User: The target is a bacterial phage gp6-like head-tail connector protein.

Target sequence: MALLDDVKRRLGVFYSDPQKDNDIQSMIDGATAYFKGAGWDISTPDPLALEAVVLYCKMAQSTDPAQLVNHPVLISFITQGRASNVEIQPDNTD

Starting binder: SSEKEEIADILLFALRYKVRLEEKVIRKKKKLKKKKKKIKELDKIVDEAEDVFDKALDDYVDFVKDPSNEEKEKEILKKKDRLKELFEKALSI

Folding the sequences together gives this model.
């Protein structure tokens, strides 16, 4: 799975650099562990998982890393995304 | 707080529209074969949807940093509505 390439593109990284790739992969691994701790195992390919990882990485790059650890809204968002993953709902018309 | 939950819900709805749009475009492109102009239109819609959602993510990060900024909730809501419009536009192609 080319999650690294997708995340790099969304973060605006269009160059190849092993150090940068390792840094981004570390953030992806951090996101994966964080979501798994919240009950969402994203090892299976999932379009919503890409978006959640991108959100995590944007927060990690643009804010104080300590605030990421204590951000319950990420857990709530991911829990709702995981719940809707089997059948993507339009506009809450159900 | 309940306001953080409301904004997260709005962002989740925006995400749902973006994902639905992307999946629909993939299916439509398989049916369109040689219709290059329509394929280009769909690609532009997907590109805009991605940009709009990335900006909504940025607004959300800004709100987390400063929860008193009520304008960010309104900005995220506008972007959710734009994603709905882009989804409907892709359906019409």
């Amino acid at each position: 799975m080319a999650l690294l390439d997708d995340v790099k593109r969304r973060l605006g990284v269009f160059y190849s650099d092993p150090q940068k790739d390792n840094d981004i992969q570390s953030m992806i691994d951090g996101a994966t562990a964080y979501f798994k701790g919240a009950g969402w195992d994203i090892s299976t390919p999932d379009p919503l998982a890409l978006e959640a990882v991108v959100l995590y990485c944007k927060m990690a790059q643009s804010t104080d890393p300590a605030q990421l650890v204590n951000h319950p809204v990420l857990i709530s968002f991911i829990t709702q995304g995981r719940a809707s993953n089997v059948e993507i709902q339009p506009d809450n018309t159900d | 707080s309940s306001e953080k939950e409301e904004i997260a819900d709005i962002l989740l709805f925006a995400l749902r529209y973006k994902v639905r749009l992307e999946e629909k475009v993939i299916r439509k492109k398989k049916k369109l074969k040689k219709k290059k102009k329509k394929i280009k239109e769909l690609d532009k819609i997907v590109d805009e949807a991605e940009d709009v959602f990335d900006k909504a993510l940025d607004d959300y990060v800004d709100f987390v940093k400063d929860p008193s900024n009520e304008e960010k909730e309104k900005e995220i809501l506008k972007k959710k509505d734009r994603l709905k419009e882009l989804f409907e536009k892709a359906l019409s192609i």

Expert: All structures and outcomes here are predicted rather than measured, so real binding may differ.

User: What does L15A + K18Q + F53I + S68K do to the binder?

Expert: It ranks higher and becomes the best design so far. Ala15 keeps its packing on target Glu51 and Phe77 but leaves Leu48. Gln18 gives up a salt bridge to target Glu51 while removing a positive charge near Arg10. Ile53 only grazes the target, and Lys68 has no lasting contact. Less bulk and repulsion may help the helices settle, though no substitution can be credited alone.

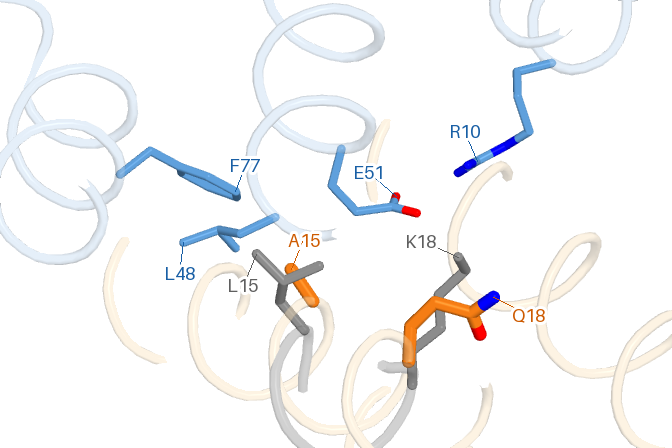
L15A + K18Q near target Arg10, Leu48, Glu51 and Phe77, with old side chains gray, new ones orange and target residues blue. The close-ups each come from a single predicted structure, whose polar contacts are dashed; the text counts only contacts that most of the models share.

User: Building on that, what about L11F + V19F + V61I + K65R?

Expert: This step ranks far lower. Leu11 originally rests on target Leu55, Val19 on Pro47 and Leu48, and Val61 on Lys58 and Met59. All three grow, possibly crowding the interface, but no reliable binding arrangement emerges to confirm it.

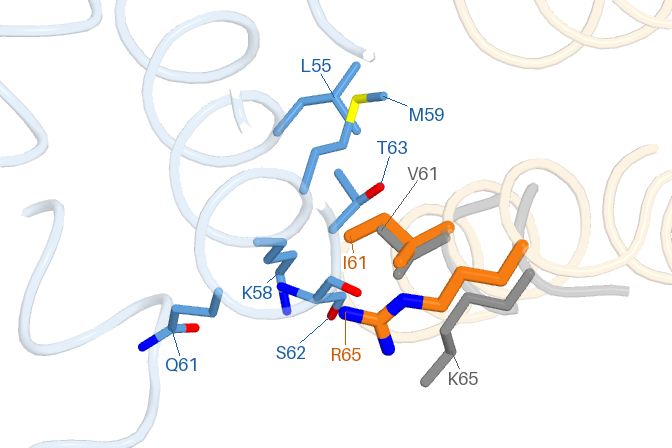
The V61I + K65R sites near target Lys58, Met59 and Ser62.

User: And K4T + D54E?

Expert: The pair is predicted to impair binding severely. Lys4 only brushes target Pro72, whereas Asp54 forms a salt bridge with target Arg10. Glutamate keeps the charge but adds length, which may spoil the geometry; its contacts are uncertain.

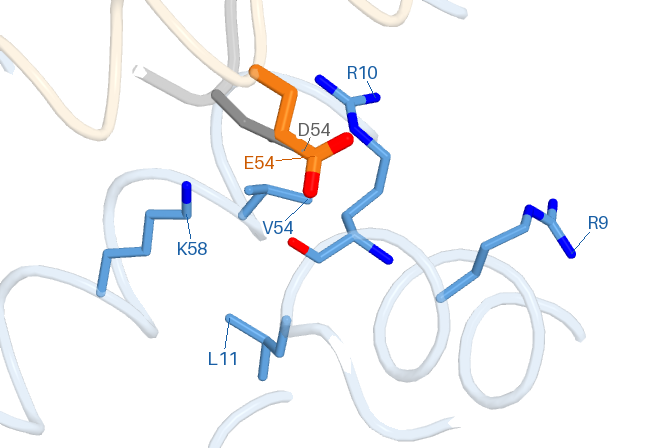
D54E beside target Arg9, Arg10 and Lys58.

User: How does R16Y + D54Q fare?

Expert: It underperforms badly in silico. Neutral glutamine cannot preserve the salt bridge from Asp54 to target Arg10, a plausible cost. Replacing Arg16, which lightly touches target Gln80, could also contribute.

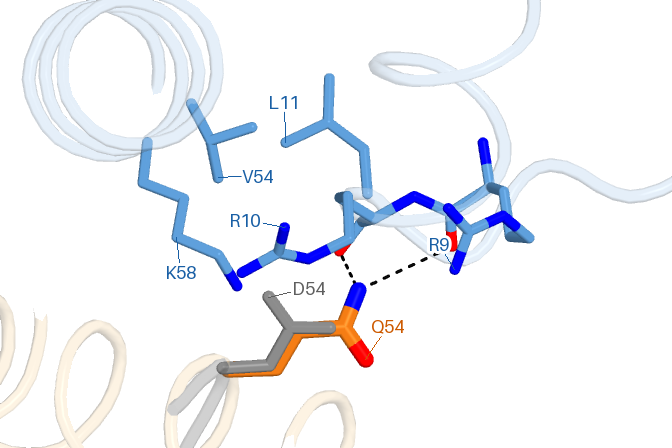
D54Q with target Arg10, Val54 and Lys58.

User: What about E5K + A8M + L11Y + D54S?

Expert: The set is predicted to be highly deleterious. It adds bulk where Ala8 meets target Pro72 and Val73 and where Leu11 meets target Leu55, and removes the acid facing Arg10. Any of these might explain why the binder has no dependable placement.

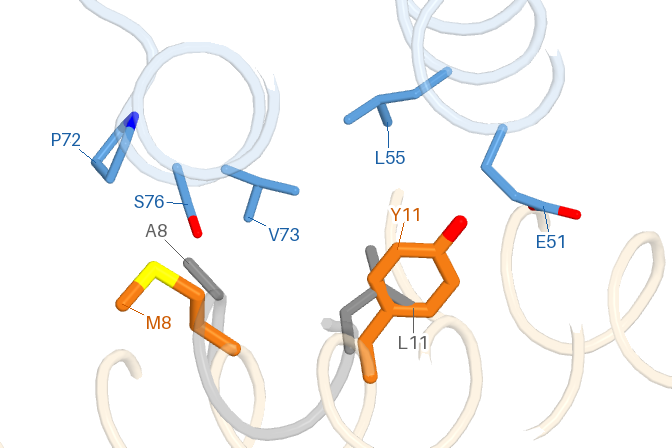
A8M + L11Y near target Leu55, Pro72 and Val73.

User: What happens with V19W + D58E?

Expert: It ranks much lower. Tryptophan may be too large for the spot Val19 occupies on target Pro47 and Leu48, and lengthening Asp58 may disturb its salt bridge to target Lys58. The effects cannot be separated.

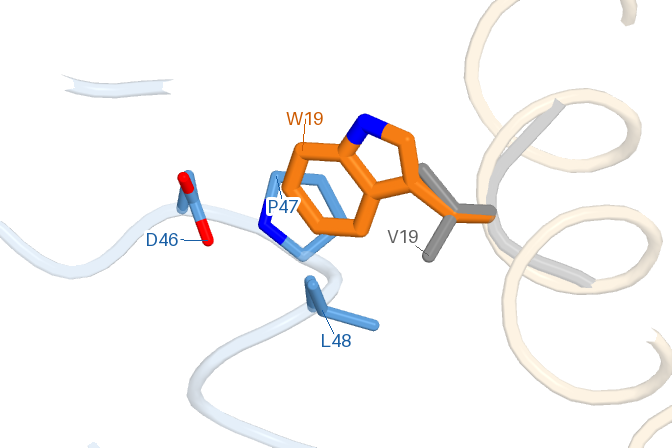
The V19W site beside target Pro47 and Leu48.

User: And E5K + A8T + D58S + Y60D?

Expert: This is predicted to be very damaging. Tyr60 hydrogen-bonds to target His71 and lies against it and Val73, packing that a short acid is unlikely to reproduce. Ser58 also lacks the charge to pair with target Lys58, and Thr8 adds a branch near target Pro72.

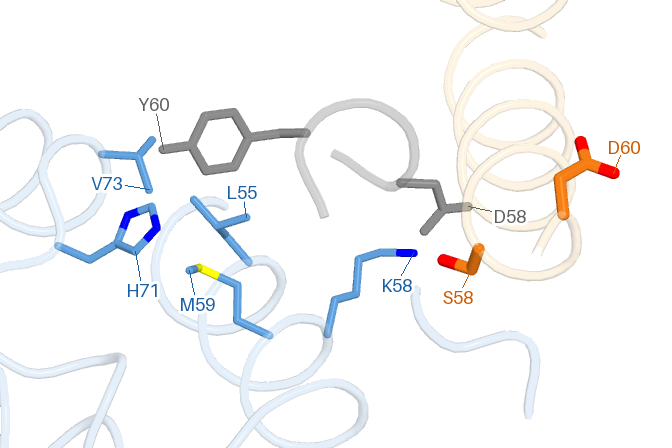
The Y60D + D58S sites near target Lys58, His71 and Val73.

User: How about A15R + E50M + L57R + K65T?

Expert: Binding is predicted to be strongly impaired. Arginines replace Ala15, beside target Phe77, and Leu57, which nestles against target Val54, Leu55 and Lys58. Burying charge there is probably costly, and Met50 cannot keep the salt bridge to target Arg9.

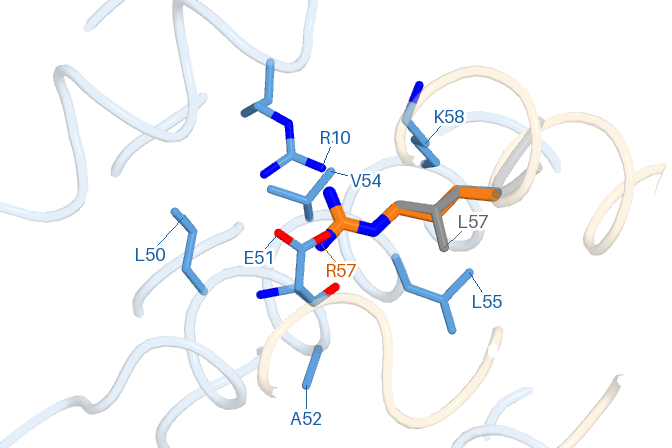
The L57R site among target Val54, Leu55 and Lys58.

User: What does D9N + L12H + V19D + D54Y do?

Expert: It ranks far below the best design so far. Two hydrophobic side chains turn polar: Leu12, on target Ser76, Phe77 and Gln80, and Val19, on target Pro47 and Leu48. The acid paired with target Arg10 goes too, so several causes are plausible.

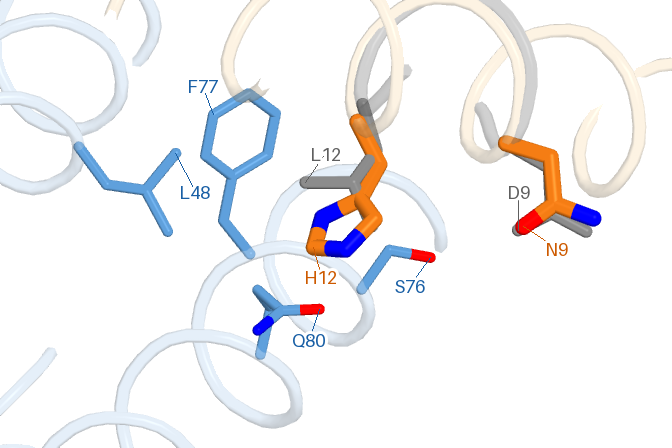
The L12H + D9N sites by target Ser76, Phe77 and Gln80.

User: And A8I + L11W?

Expert: This pair underperforms heavily in silico. Both positions stay hydrophobic, so size or shape is the likelier problem against target Leu55, Pro72 and Val73, although the new contacts cannot be reliably assigned.

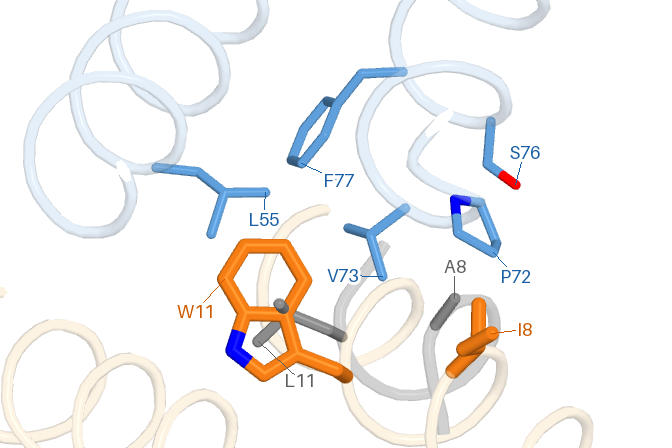
A8I + L11W facing target Leu55, Pro72 and Val73.

User: What comes of D9A + E50Y?

Expert: It ranks lower. Tyr50 leans on target Arg10 in place of the salt bridge from Glu50 to target Arg9, and Ala9 loses a faint contact with target Ser76. Binder Leu11 also shifts from target Leu55 to Val73. The new packing apparently does not repay the losses.

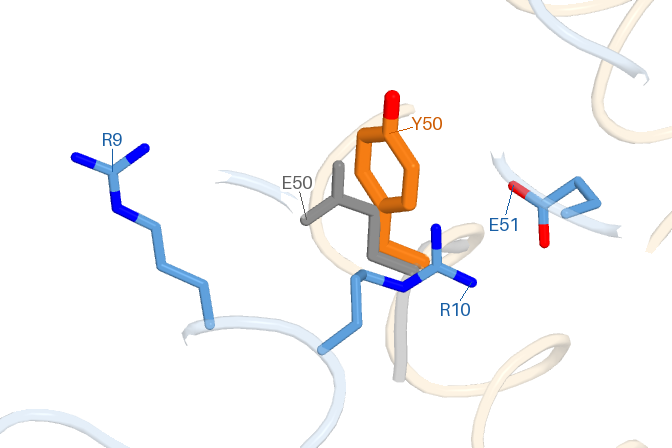
E50Y next to target Arg9, Arg10 and Glu51.

User: How does A8W + V64K do?

Expert: It is predicted to be severely deleterious. Val64 only skims target His71, while Ala8 sits against target Pro72 and Val73. Every enlargement of Ala8 so far accompanies a steep drop, suggesting little room, though none is tested alone.

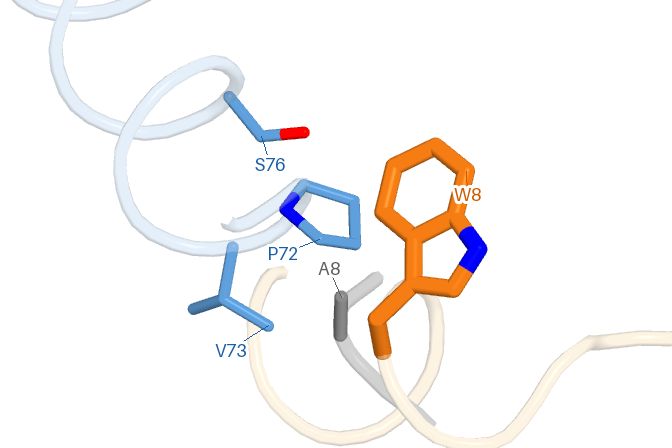
A8W beside target Pro72, Val73 and Ser76.

User: What about L57F + D58S?

Expert: This step ranks far lower. It puts a ring where Leu57 meets target Val54, Leu55 and Lys58, and removes the acid paired with that lysine. Without a trustworthy model of the complex, either could be responsible.

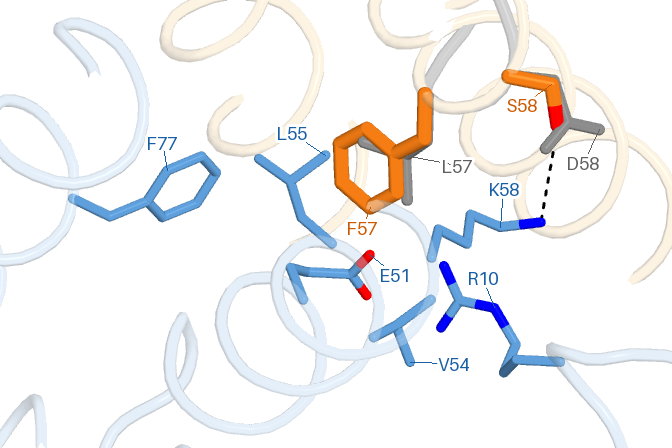
L57F + D58S near target Val54, Leu55 and Lys58.

User: And V61M alone?

Expert: It is predicted to impair binding greatly. Val61 fits against target Lys58 and Met59, whereas methionine leaves the binder's placement unresolved. The site seems to prefer a compact side chain to a long, flexible one.

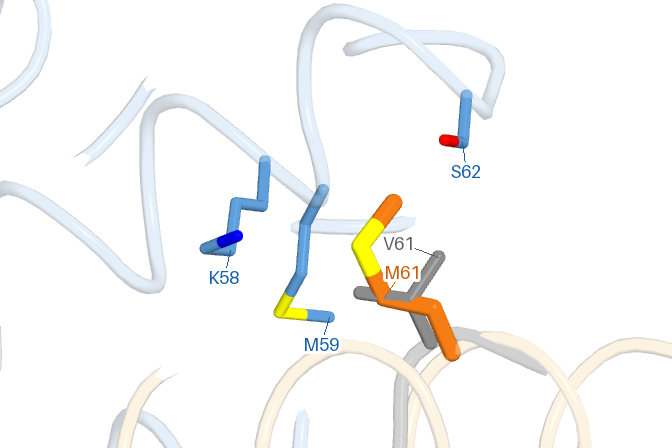
The V61M site by target Lys58, Met59 and Ser62.

User: What does K4A + A15L + L57Y + K80L give?

Expert: It underperforms by a wide margin in silico. Leu15 restores bulk near target Glu51 and Phe77, and Tyr57 brings a hydroxyl toward the hydrophobic target Val54 and Leu55. These seem likelier causes than replacing binder Lys4 or Lys80, which make little or no contact.

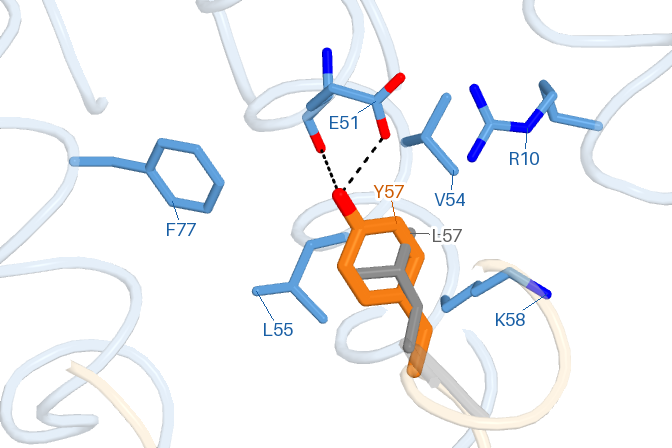
L57Y among target Glu51, Val54, Leu55 and Phe77.

User: And L57F alone?

Expert: It is predicted to improve binding and is carried forward. Phe57 retains leucine's contacts with target Val54, Leu55 and Lys58 and adds Glu51, while binder Leu11 gains target Val73. The ring probably fills the site more fully. This also points to D58S as the liability in L57F + D58S.

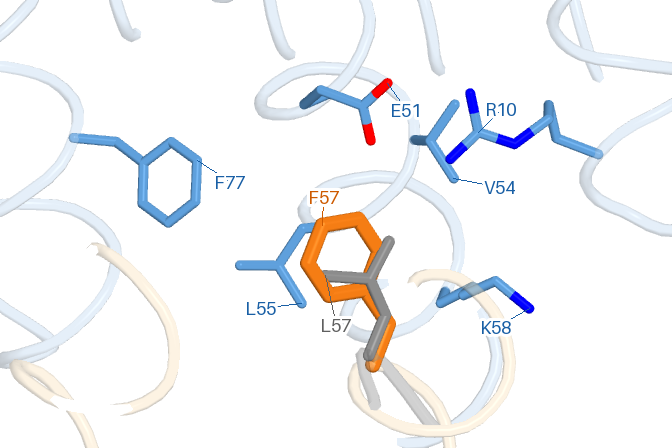
L57F with target Glu51, Val54, Leu55 and Lys58.

User: What about D9N?

Expert: It ranks lower than the best design so far. Aspartate and asparagine both just graze target Ser76, so the local contacts do not explain the drop. Elsewhere, binder Glu50 stops packing against target Arg10.

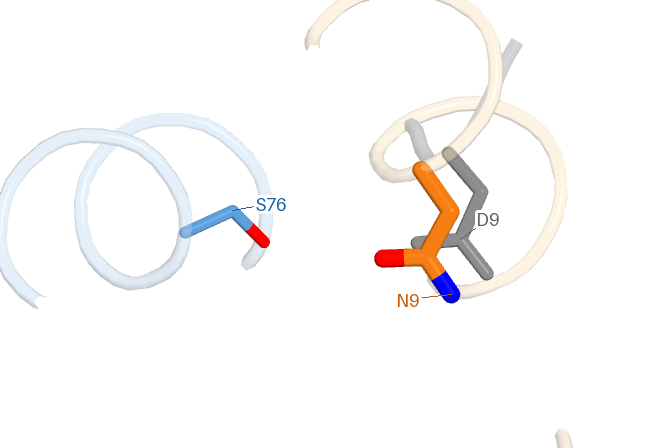
D9N beside target Ser76.

User: How does S2L + E22K fare?

Expert: It is predicted to be advantageous and is kept. Glu22 sits near the like-charged target Glu51, and Lys22 turns that into a salt bridge, despite approaching the positive target Arg10. Binder position 2 has no stable contact before or after, so the charge reversal is the likelier cause, though it is not isolated.

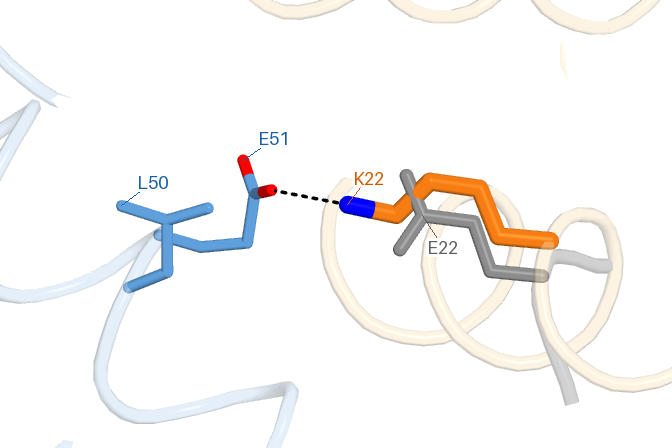
E22K near target Leu50 and Glu51.

User: Which design is best overall?

Expert: The one carrying S2L + L15A + K18Q + E22K + F53I + L57F + S68K, which ranks far above the start and has a confidently predicted interface.

Its sequence: SLEKEEIADILLFAARYQVRLKEKVIRKKKKLKKKKKKIKELDKIVDEAEDVIDKAFDDYVDFVKDPKNEEKEKEILKKKDRLKELFEKALSI

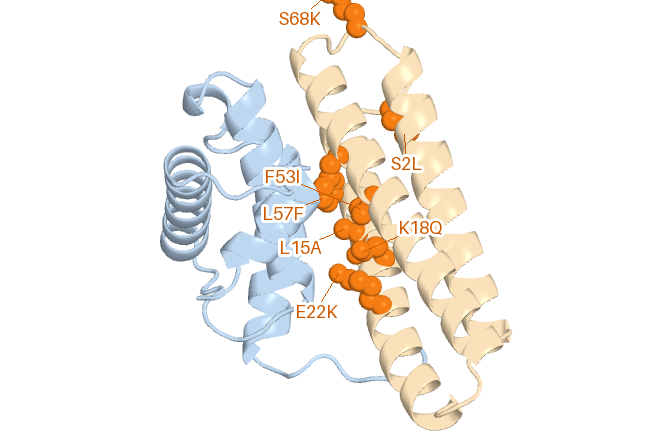
The final complex, with the target pale blue, the binder pale orange and side chains that differ from the start as orange spheres.

User: What does this target want from a binder?

Expert: The predictions favor a closely fitted hydrophobic center. On the binder's first helix, that means small Ala8 against target Pro72 and Val73, small Ala15 against Phe77, and aliphatic Leu11, Leu12 and Val19 over target Leu55, Phe77 and Leu48. On the second, it means aromatic Phe57 against target Val54 and Leu55, Tyr60 hydrogen-bonded to target His71, and compact Val61 on target Met59.

Around that center they favor complementary charges: binder Glu50, Asp54 and Asp58 opposite target Arg9, Arg10 and Lys58, and binder Lys22 opposite target Glu51. Binder Asp9, which ends up hydrogen-bonded to target Ser76, is preferred over asparagine.

They disfavor methionine at binder position 61 and, judging from combined substitutions, extra bulk at 8, 11, 15 or 19, charge in the hydrophobic center, and replacing Asp54 or Asp58, even with glutamate.